Side-chain substitutions in a minibinder designed against TsaE

The target was the tRNA threonylcarbamoyladenosine biosynthesis protein TsaE from Gammaproteobacteria: MSKMTLQLCAESEVEMVCLGKRIAKALNYPIVITLAGDLGAGKTTLARGILNQLGHSGHVKSPTFSIVEIYEINSCRVAHFDMYRVKDPEELQFFGFHEYFDASDLILIEWPEQISTVEIGIDLEIKFMMVGNTRNLIFNSISESGDITLNKLI

The starting binder had 87 residues: MRPMNVAAQLAFKAAKILSALNDGDMERLRRLVEEFKALVAESFGGTSEEFERLYSAVKAALAGGDPEDIFEKFMALFLYSLAKARQ

This is the structural model for those sequences.
């Protein structure tokens, strides 16, 4: 299993949305993507760009309180997770966590470190690094689906 | 779209219900709660006595309008239903 790394950057909210749109065009479904980074790093902005490109026209906010937000867009099923408030990862099984994974085409997970003890099949990691006003995004593929996605971004 | 078994269908409906509750969209919330019951009834060929007790509590909470009460009562209904679907 090969592992690819790609680094991209965004210097504004507009550029971050554009990166999200580029990612959406490159996705190899089904795919699980983690978005790791500090508050204000652009995780939700990137997710909004992805969802906008898929056809979602409404508001996109991180589902920090509800843990998951579901989007059904042009026959694509998306589950957007925010794990920030998860204190006991074992409880996720009682809230339908595996069902969302089994039935979604795209899964976006913000704050994946909160569930590092849960075994999930991640395909692509995106790590956000803040350097002044610049956001550096480091992409690491974990699976063949991740590899295919990254190859389309190059 | 990927196919969904009954447990997944219940989970996705539950996510939409929680979204409507968070948005304060009471008309959509009430409609989705009715759809949740319909989905359970269709999937299991009816509803159990315990389901109806939990569903009644949800309906009472909706009439009261307190979001925390609605959340608590709906989560109980959802977890019961999800456990049955996983059997």
């Amino acid at each position: 299993m090969s592992k690819m790394t790609l680094q991209l950057c965004a210097e504004s909210e507009v550029e971050m949305v554009c990166l999200g749109k580029r990612i959406a065009k490159a996705l190899n479904y089904p795919i699980v993507i983690t978005l790791a980074g500090d508050l204000g790093a652009g995780k939700t902005t990137l997710a909004r760009g992805i969802l906008n490109q898929l056809g979602h026209s409404g508001h996109v906010k991180s589902p920090t309180f509800s843990i998951v937000e579901i989007y059904e867009i042009n026959s694509c099923r998306v589950a957007h997770f925010d794990m920030y408030r998860v204190k006991d990862p074992e409880e996720l099984q009682f809230f339908g966590f595996h069902e969302y994974f089994d039935a979604s085409d795209l899964i976006l997970i913000e704050w994946p470190e909160q569930i590092s003890t849960v075994e999930i099949g991640i395909d692509l990691e995106i790590k956000f690094m803040m350097v002044g006003n610049t956001r550096n995004l480091i992409f690491n593929s974990i699976s063949e689906s991740g590899d295919i996605t990254l190859n389309k971004l190059i | 779209m990927r196919p969904m078994n009954v447990a997944a269908q219940l989970a996705f409906k539950a996510a939409k219900i929680l979204s409507a509750l968070n948005d304060g969209d009471m008309e959509r919330l009430r409609r989705l709660v009715e759809e949740f019951k319909a989905l359970v009834a269709e999937s299991f060929g009816g509803t159990s006595e315990e389901f109806e007790r939990l569903y009644s509590a949800v309906k009472a909470a909706l009439a009261g309008g307190d979001p925390e009460d609605i959340f608590e009562k709906f989560m109980a209904l959802f977890l019961y239903s999800l456990a049955k679907a996983r059997q």

The site on TsaE included a strand bearing Glu69, Ile70 and Glu72, the nearby Arg77, a loop around Phe65, and a largely helical stretch from Gln93 to Ala103. The binder met it with its N-terminal loop and its first and fourth helices. All structures described here were predicted by computer, and the outcomes came from scoring their interfaces, not from experiment.

The first mutant, Arg2Lys, altered a binder loop residue that hydrogen-bonded to target Arg77 and the backbone of Asp102 and Ser104, and touched Ala103 and Asp105. It scored about level with the start and was not kept. Lysine retained only the bond from its backbone to Arg77, suggesting that the other contacts added little.

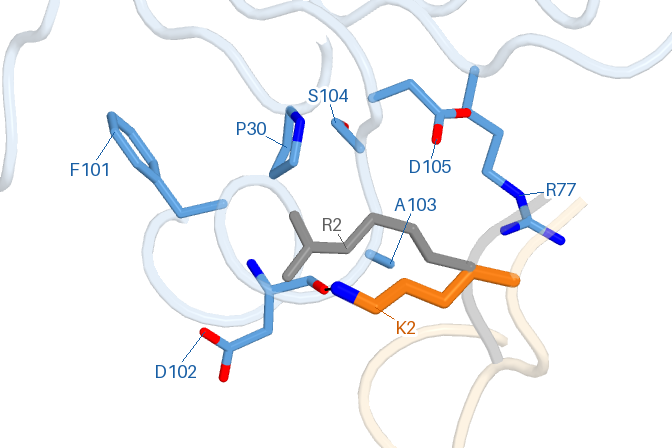
Arg2Lys near target Arg77 and Asp102 to Asp105, with the old side chain gray, the new one orange and target residues blue. Here and below, any dashes link polar atoms that lie close in one sampled model; some don't hold up in repeat predictions, and the text doesn't count them.

Asn22Asp changed a first-helix residue that rested on target Phe65. The score hardly moved, and the substitution was set aside. Aspartate hydrogen-bonded to the target backbone from Thr64 to Ser66, but its charge lay near target Glu69, and repulsion may have cancelled the gain.

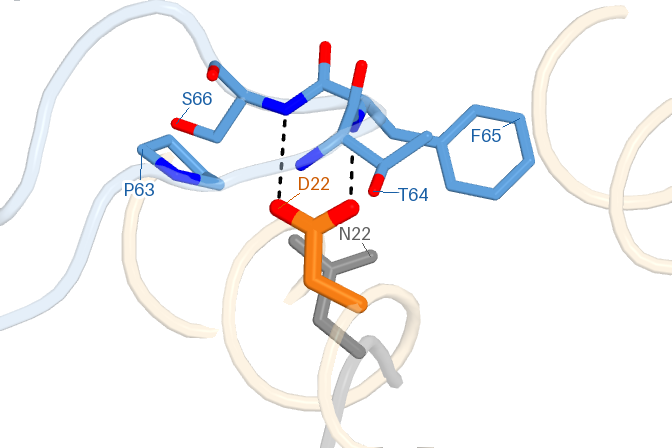
Asn22Asp beside target Pro63, Thr64, Phe65 and Ser66.

Ala15Leu enlarged a first-helix side chain lying against target Ile70 and Tyr100. The mutant was a far poorer predicted binder. It could not be placed reliably on the target, probably because a space that suited a methyl group could not hold leucine.

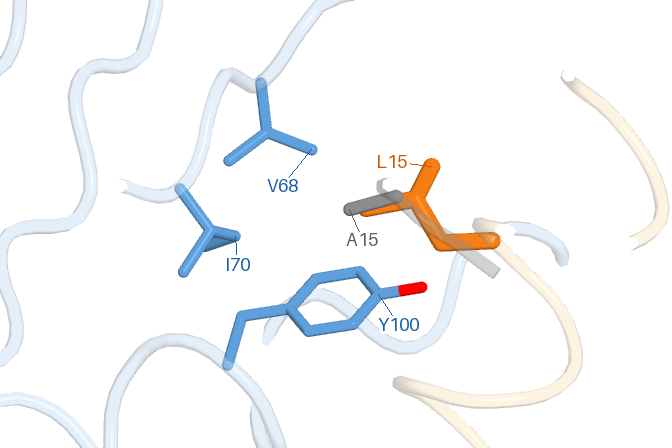
Ala15Leu with target Val68, Ile70 and Tyr100.

In the binder's loop, Met4Tyr replaced a methionine that touched target Arg77 and Ala103. This mutant scored below the start. Tyrosine reached Arg77 but not Ala103, and binder Met1 and Ala8 also lost contacts, so the rigid ring may have fitted less well than the flexible chain.

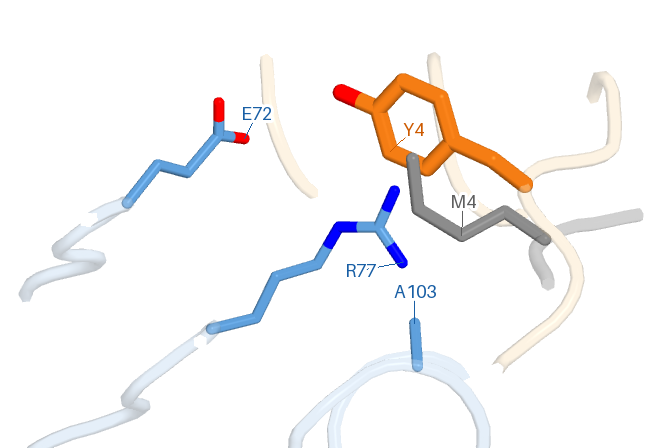
Met4Tyr with target Glu72, Arg77 and Ala103.

Arg86Ser, in the fourth helix, replaced an arginine that formed a salt bridge with target Glu99 and a hydrogen bond to the backbone of Gln93. It scored far below the start. The modelled complex was too uncertain to show contacts, but a short, neutral serine presumably could not supply either interaction.

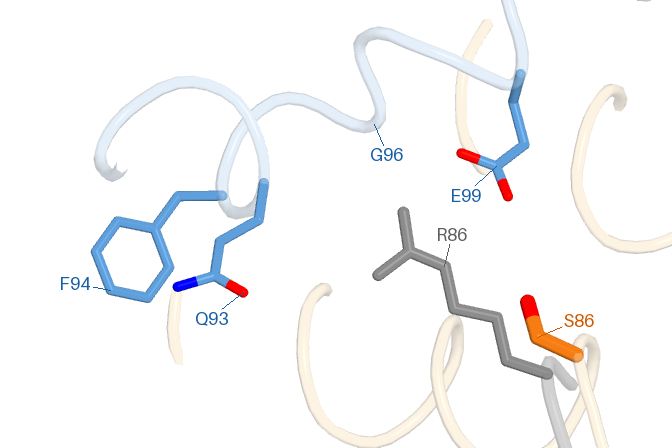
Arg86Ser near target Gln93, Phe94 and Glu99.

Ala11Leu altered a first-helix alanine that sat against target Glu99 and Tyr100, its backbone hydrogen-bonded to the latter. Predicted binding was much poorer, and no dependable arrangement of the chains emerged. The helix probably approached the target too closely here to admit a larger group.

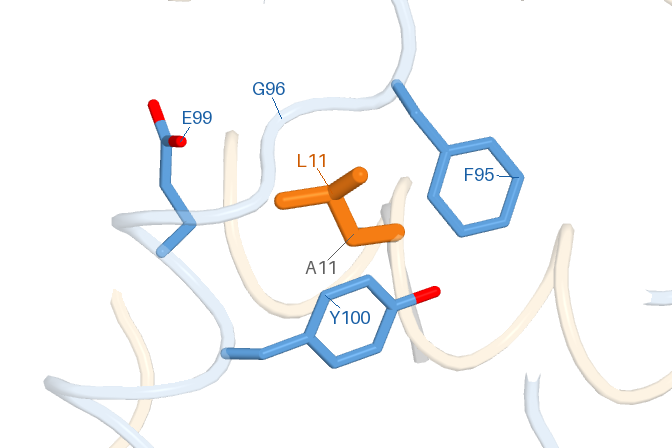
Ala11Leu among target Phe95, Gly96, Glu99 and Tyr100.

The next mutant combined Ala11Asn, at the same position, with Lys16Thr, which replaced a first-helix lysine salt-bridged to target Glu72. The pair scored far below the start and left the binder's placement uncertain. Crowding at position 11 would agree with the leucine result, although loss of the salt bridge could also have contributed.

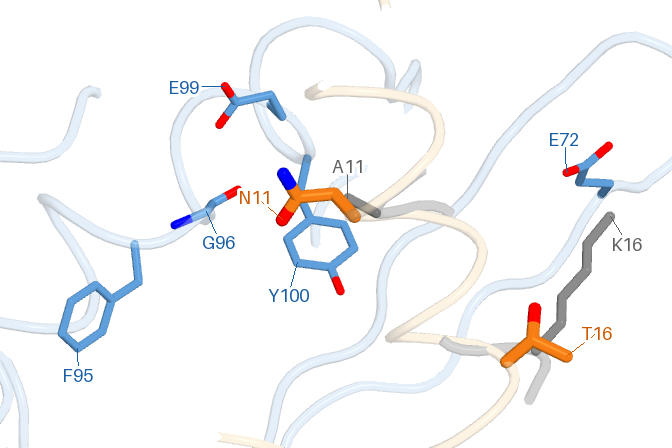
Ala11Asn and Lys16Thr with target Glu72, Phe95, Glu99 and Tyr100.

Met4Glu put a charge where methionine had lain against target Arg77 and Ala103. It gave a poorer predicted binder than the start. Glutamate formed a salt bridge with Arg77 but, like tyrosine, missed Ala103 and cost binder Met1 and Ala8 some contacts. Both results suggested that nonpolar packing across Arg77 and Ala103 helped to seat the loop.

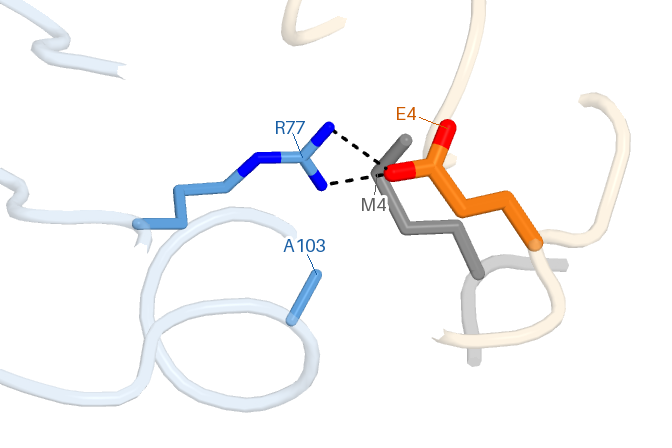
Met4Glu beside target Arg77 and Ala103.

Met1Glu changed the binder's first residue, which lay along target Ser75, Cys76 and Arg77 and shared a backbone hydrogen bond with Ser75. The mutant was about equal to the start, which remained the best design so far. Glutamate paired with Arg77 but left Ser75 and Cys76, apparently an even exchange.

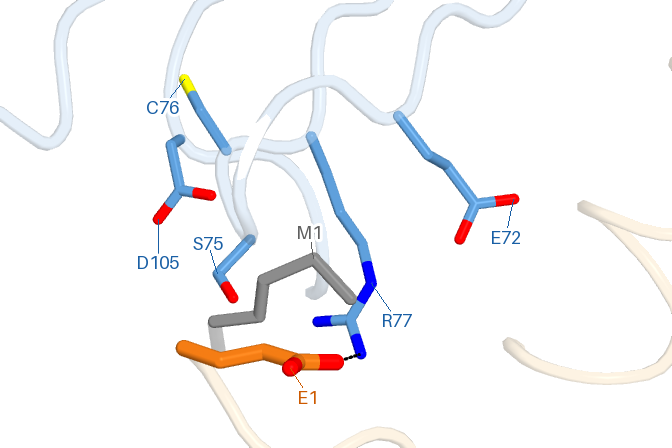
Met1Glu near target Ser75, Cys76 and Arg77.

Phe12Trp enlarged a first-helix ring nestled among target Ile70, Arg77, Tyr100 and Ala103. Predicted binding was essentially unchanged, and phenylalanine stayed. Tryptophan kept those neighbors and added a hydrogen bond to target Glu72. The site seemed to accept either ring, with little benefit from the extra bond.

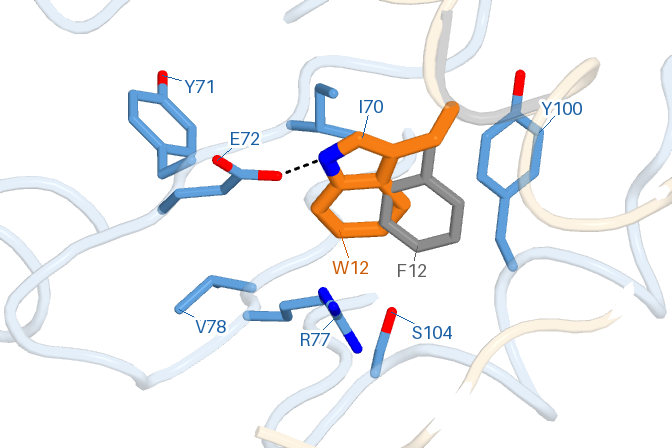
Phe12Trp among target Ile70, Glu72, Arg77 and Tyr100.

Lys16Gln and Arg86Lys came in a single mutant. Binder Lys16 had formed a salt bridge with target Glu72, and binder Arg86 had engaged target Glu99 and the backbone of Gln93. The mutant was a far poorer predicted binder than the start, and its position on the target could not be modelled with confidence. Lysine preserved the charge at 86 but may have lacked the reach and hydrogen-bonding capacity of arginine. The loss of charge at 16 could also have mattered, and neither substitution was tested alone.

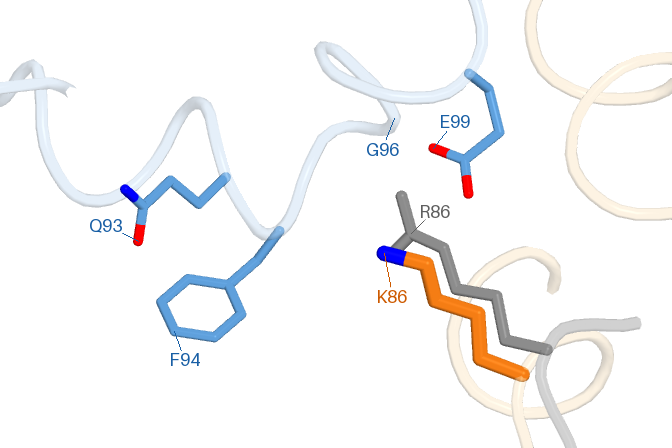
Arg86Lys near target Gln93, Phe94, Gly96 and Glu99.

Ala8Glu lengthened a first-helix residue that touched target Glu99. The mutant scored above the start and became the best design so far. Glutamate lay against both Glu99 and Ala103 of the target, and this wider packing may have outweighed the nearby negative charge of target Asp102.

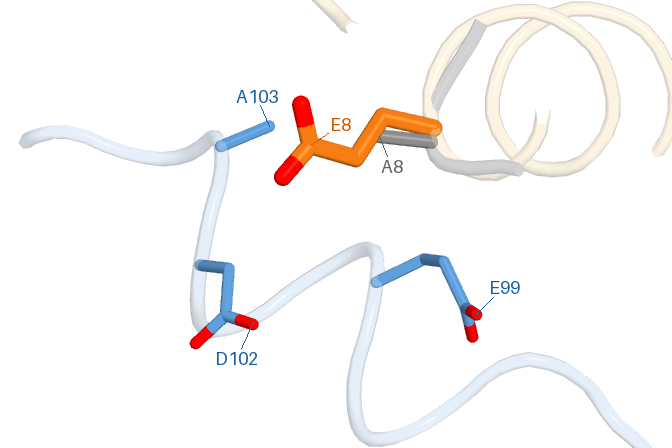
Ala8Glu with target Glu99, Asp102 and Ala103.

Met1Ser and Lys16Tyr were added together to that design, in which Met1 touched target Ser75 and Arg77 and Lys16 paired with target Glu72. The result was a better predicted binder, and both were carried forward. Serine hydrogen-bonded to target Asp105 and the backbone of Ser75, while tyrosine leaned on target Ile70 and hydrogen-bonded to Glu72. Binder Phe12 also reached Glu72, and binder Asn22 bonded to target Thr64. Tyrosine plausibly helped by combining packing with a polar contact, but the gain could not be assigned to either substitution.

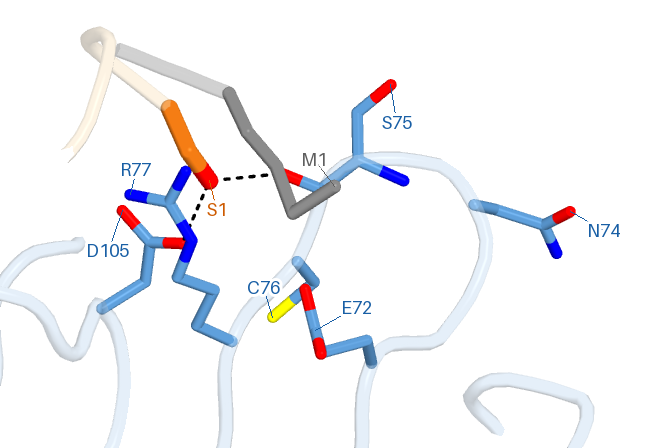
Met1Ser near target Ser75, Cys76, Arg77 and Asp105.

Ser1Gln, replacing that hydrogen-bonding serine, was paired with Phe78Leu, at a fourth-helix ring that met target Phe95. This mutant scored below the best design so far. Glutamine kept the bond to target Ser75 but not to Asp105, leucine only grazed target Phe94, and binder Leu82 parted from target Glu99. Lost aromatic packing was a reasonable explanation, though the two effects could not be separated.

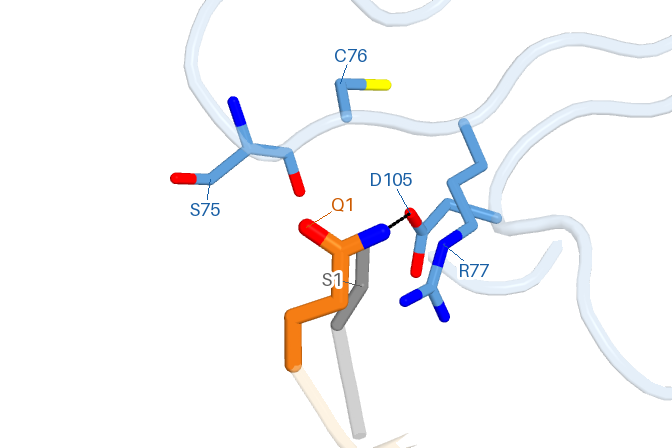
Ser1Gln near target Ser75, Arg77 and Asp105.

Glu8His and Glu68Trp were made together. Binder Glu8 had lain against target Glu99 and Ala103, whereas binder Glu68, in the fourth helix, had only brushed target Phe65. The combination was a poorer predicted binder than the best design so far. Histidine kept the packing and hydrogen-bonded to target Asp102, but tryptophan found no lasting partner. Contacts shifted in the binder's loop, and binder Phe12 lost touch with target Glu72. These changes did not reveal which substitution was responsible.

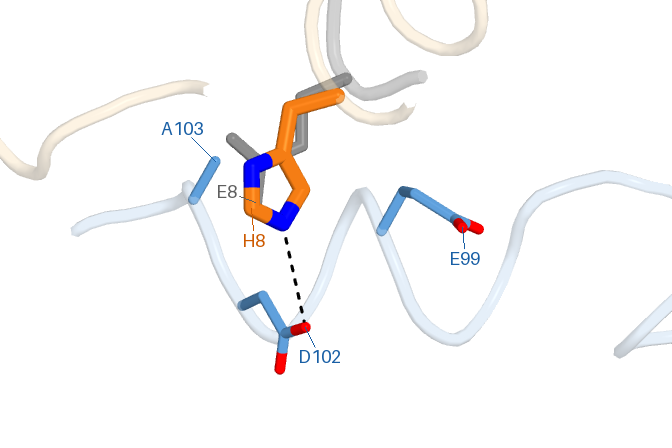
Glu8His with target Glu99, Asp102 and Ala103.

Leu79Val shortened a fourth-helix side chain that touched target Phe94. It scored above the best design so far and was kept. Valine met target Phe95 instead, joining binder Met75 and Phe78 around that ring, which perhaps made a more compact hydrophobic cluster.

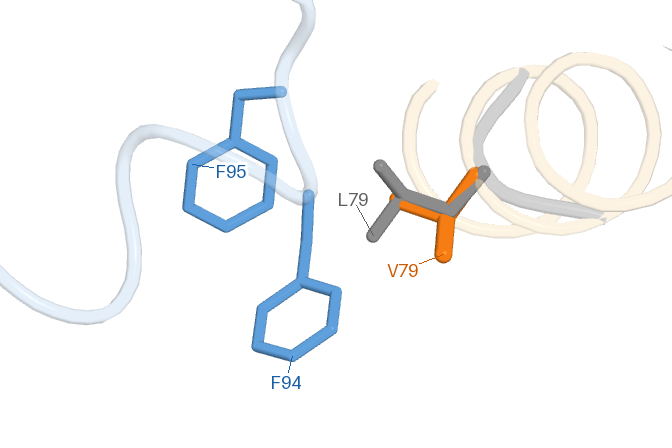
Leu79Val beside target Phe94 and Phe95.

Leu82Glu introduced a charge at a fourth-helix position resting against target Glu99. The mutant scored far below the best design so far. The new carboxylate lay close to that of Glu99, and binder Val79 lost its contact with target Phe95. Repulsion was the likely cause, with no added packing to offset it as there had been at position 8.

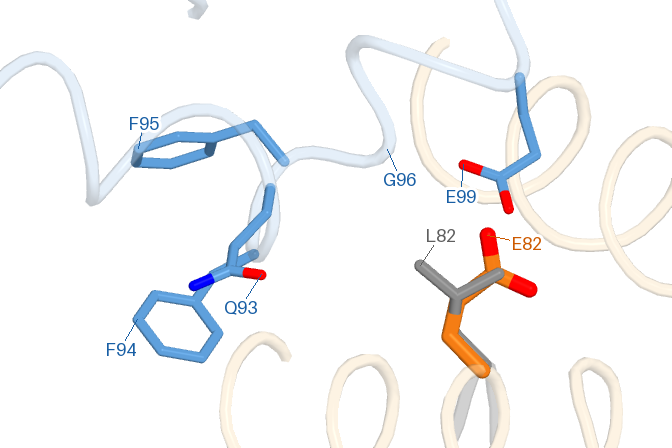
Leu82Glu near target Phe94, Phe95 and Glu99.

The best design overall carried Met1Ser, Ala8Glu, Lys16Tyr and Leu79Val, and was a far better predicted binder than the start, with a confidently modelled interface: SRPMNVAEQLAFKAAYILSALNDGDMERLRRLVEEFKALVAESFGGTSEEFERLYSAVKAALAGGDPEDIFEKFMALFVYSLAKARQ

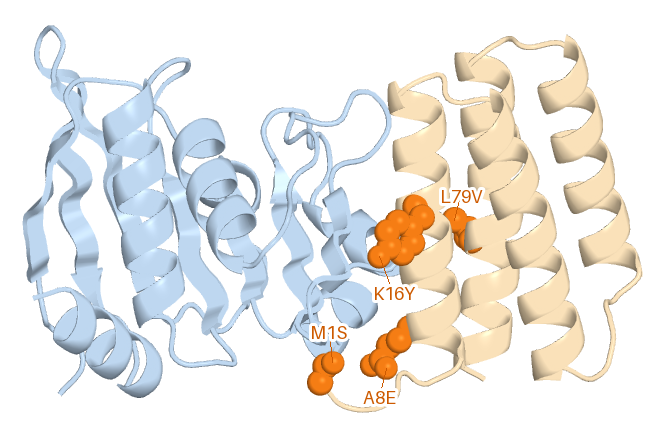
The final complex, with the target pale blue, the binder pale orange and side chains that differ from the start as orange spheres.

Taken together, the predictions favored a first helix with small alanines at positions 11 and 15 against target Tyr100, and an aromatic ring at 12. They preferred glutamate to alanine at 8, and favored tyrosine at 16, reaching target Ile70 and Glu72, in combination with serine at 1. In the binder's loop, flexible, nonpolar methionine at 4 best suited target Arg77 and Ala103. On the fourth helix they favored hydrophobic residues at 75, 78 and 79 around target Phe95, with leucine at 82 and arginine at 86 beside target Glu99. The changes to avoid, by these predictions, were added bulk at 11 or 15, tyrosine or glutamate at 4, a negative charge at 82, and loss of the arginine at 86. An extra hydrogen bond or salt bridge was not in itself enough to improve predicted binding.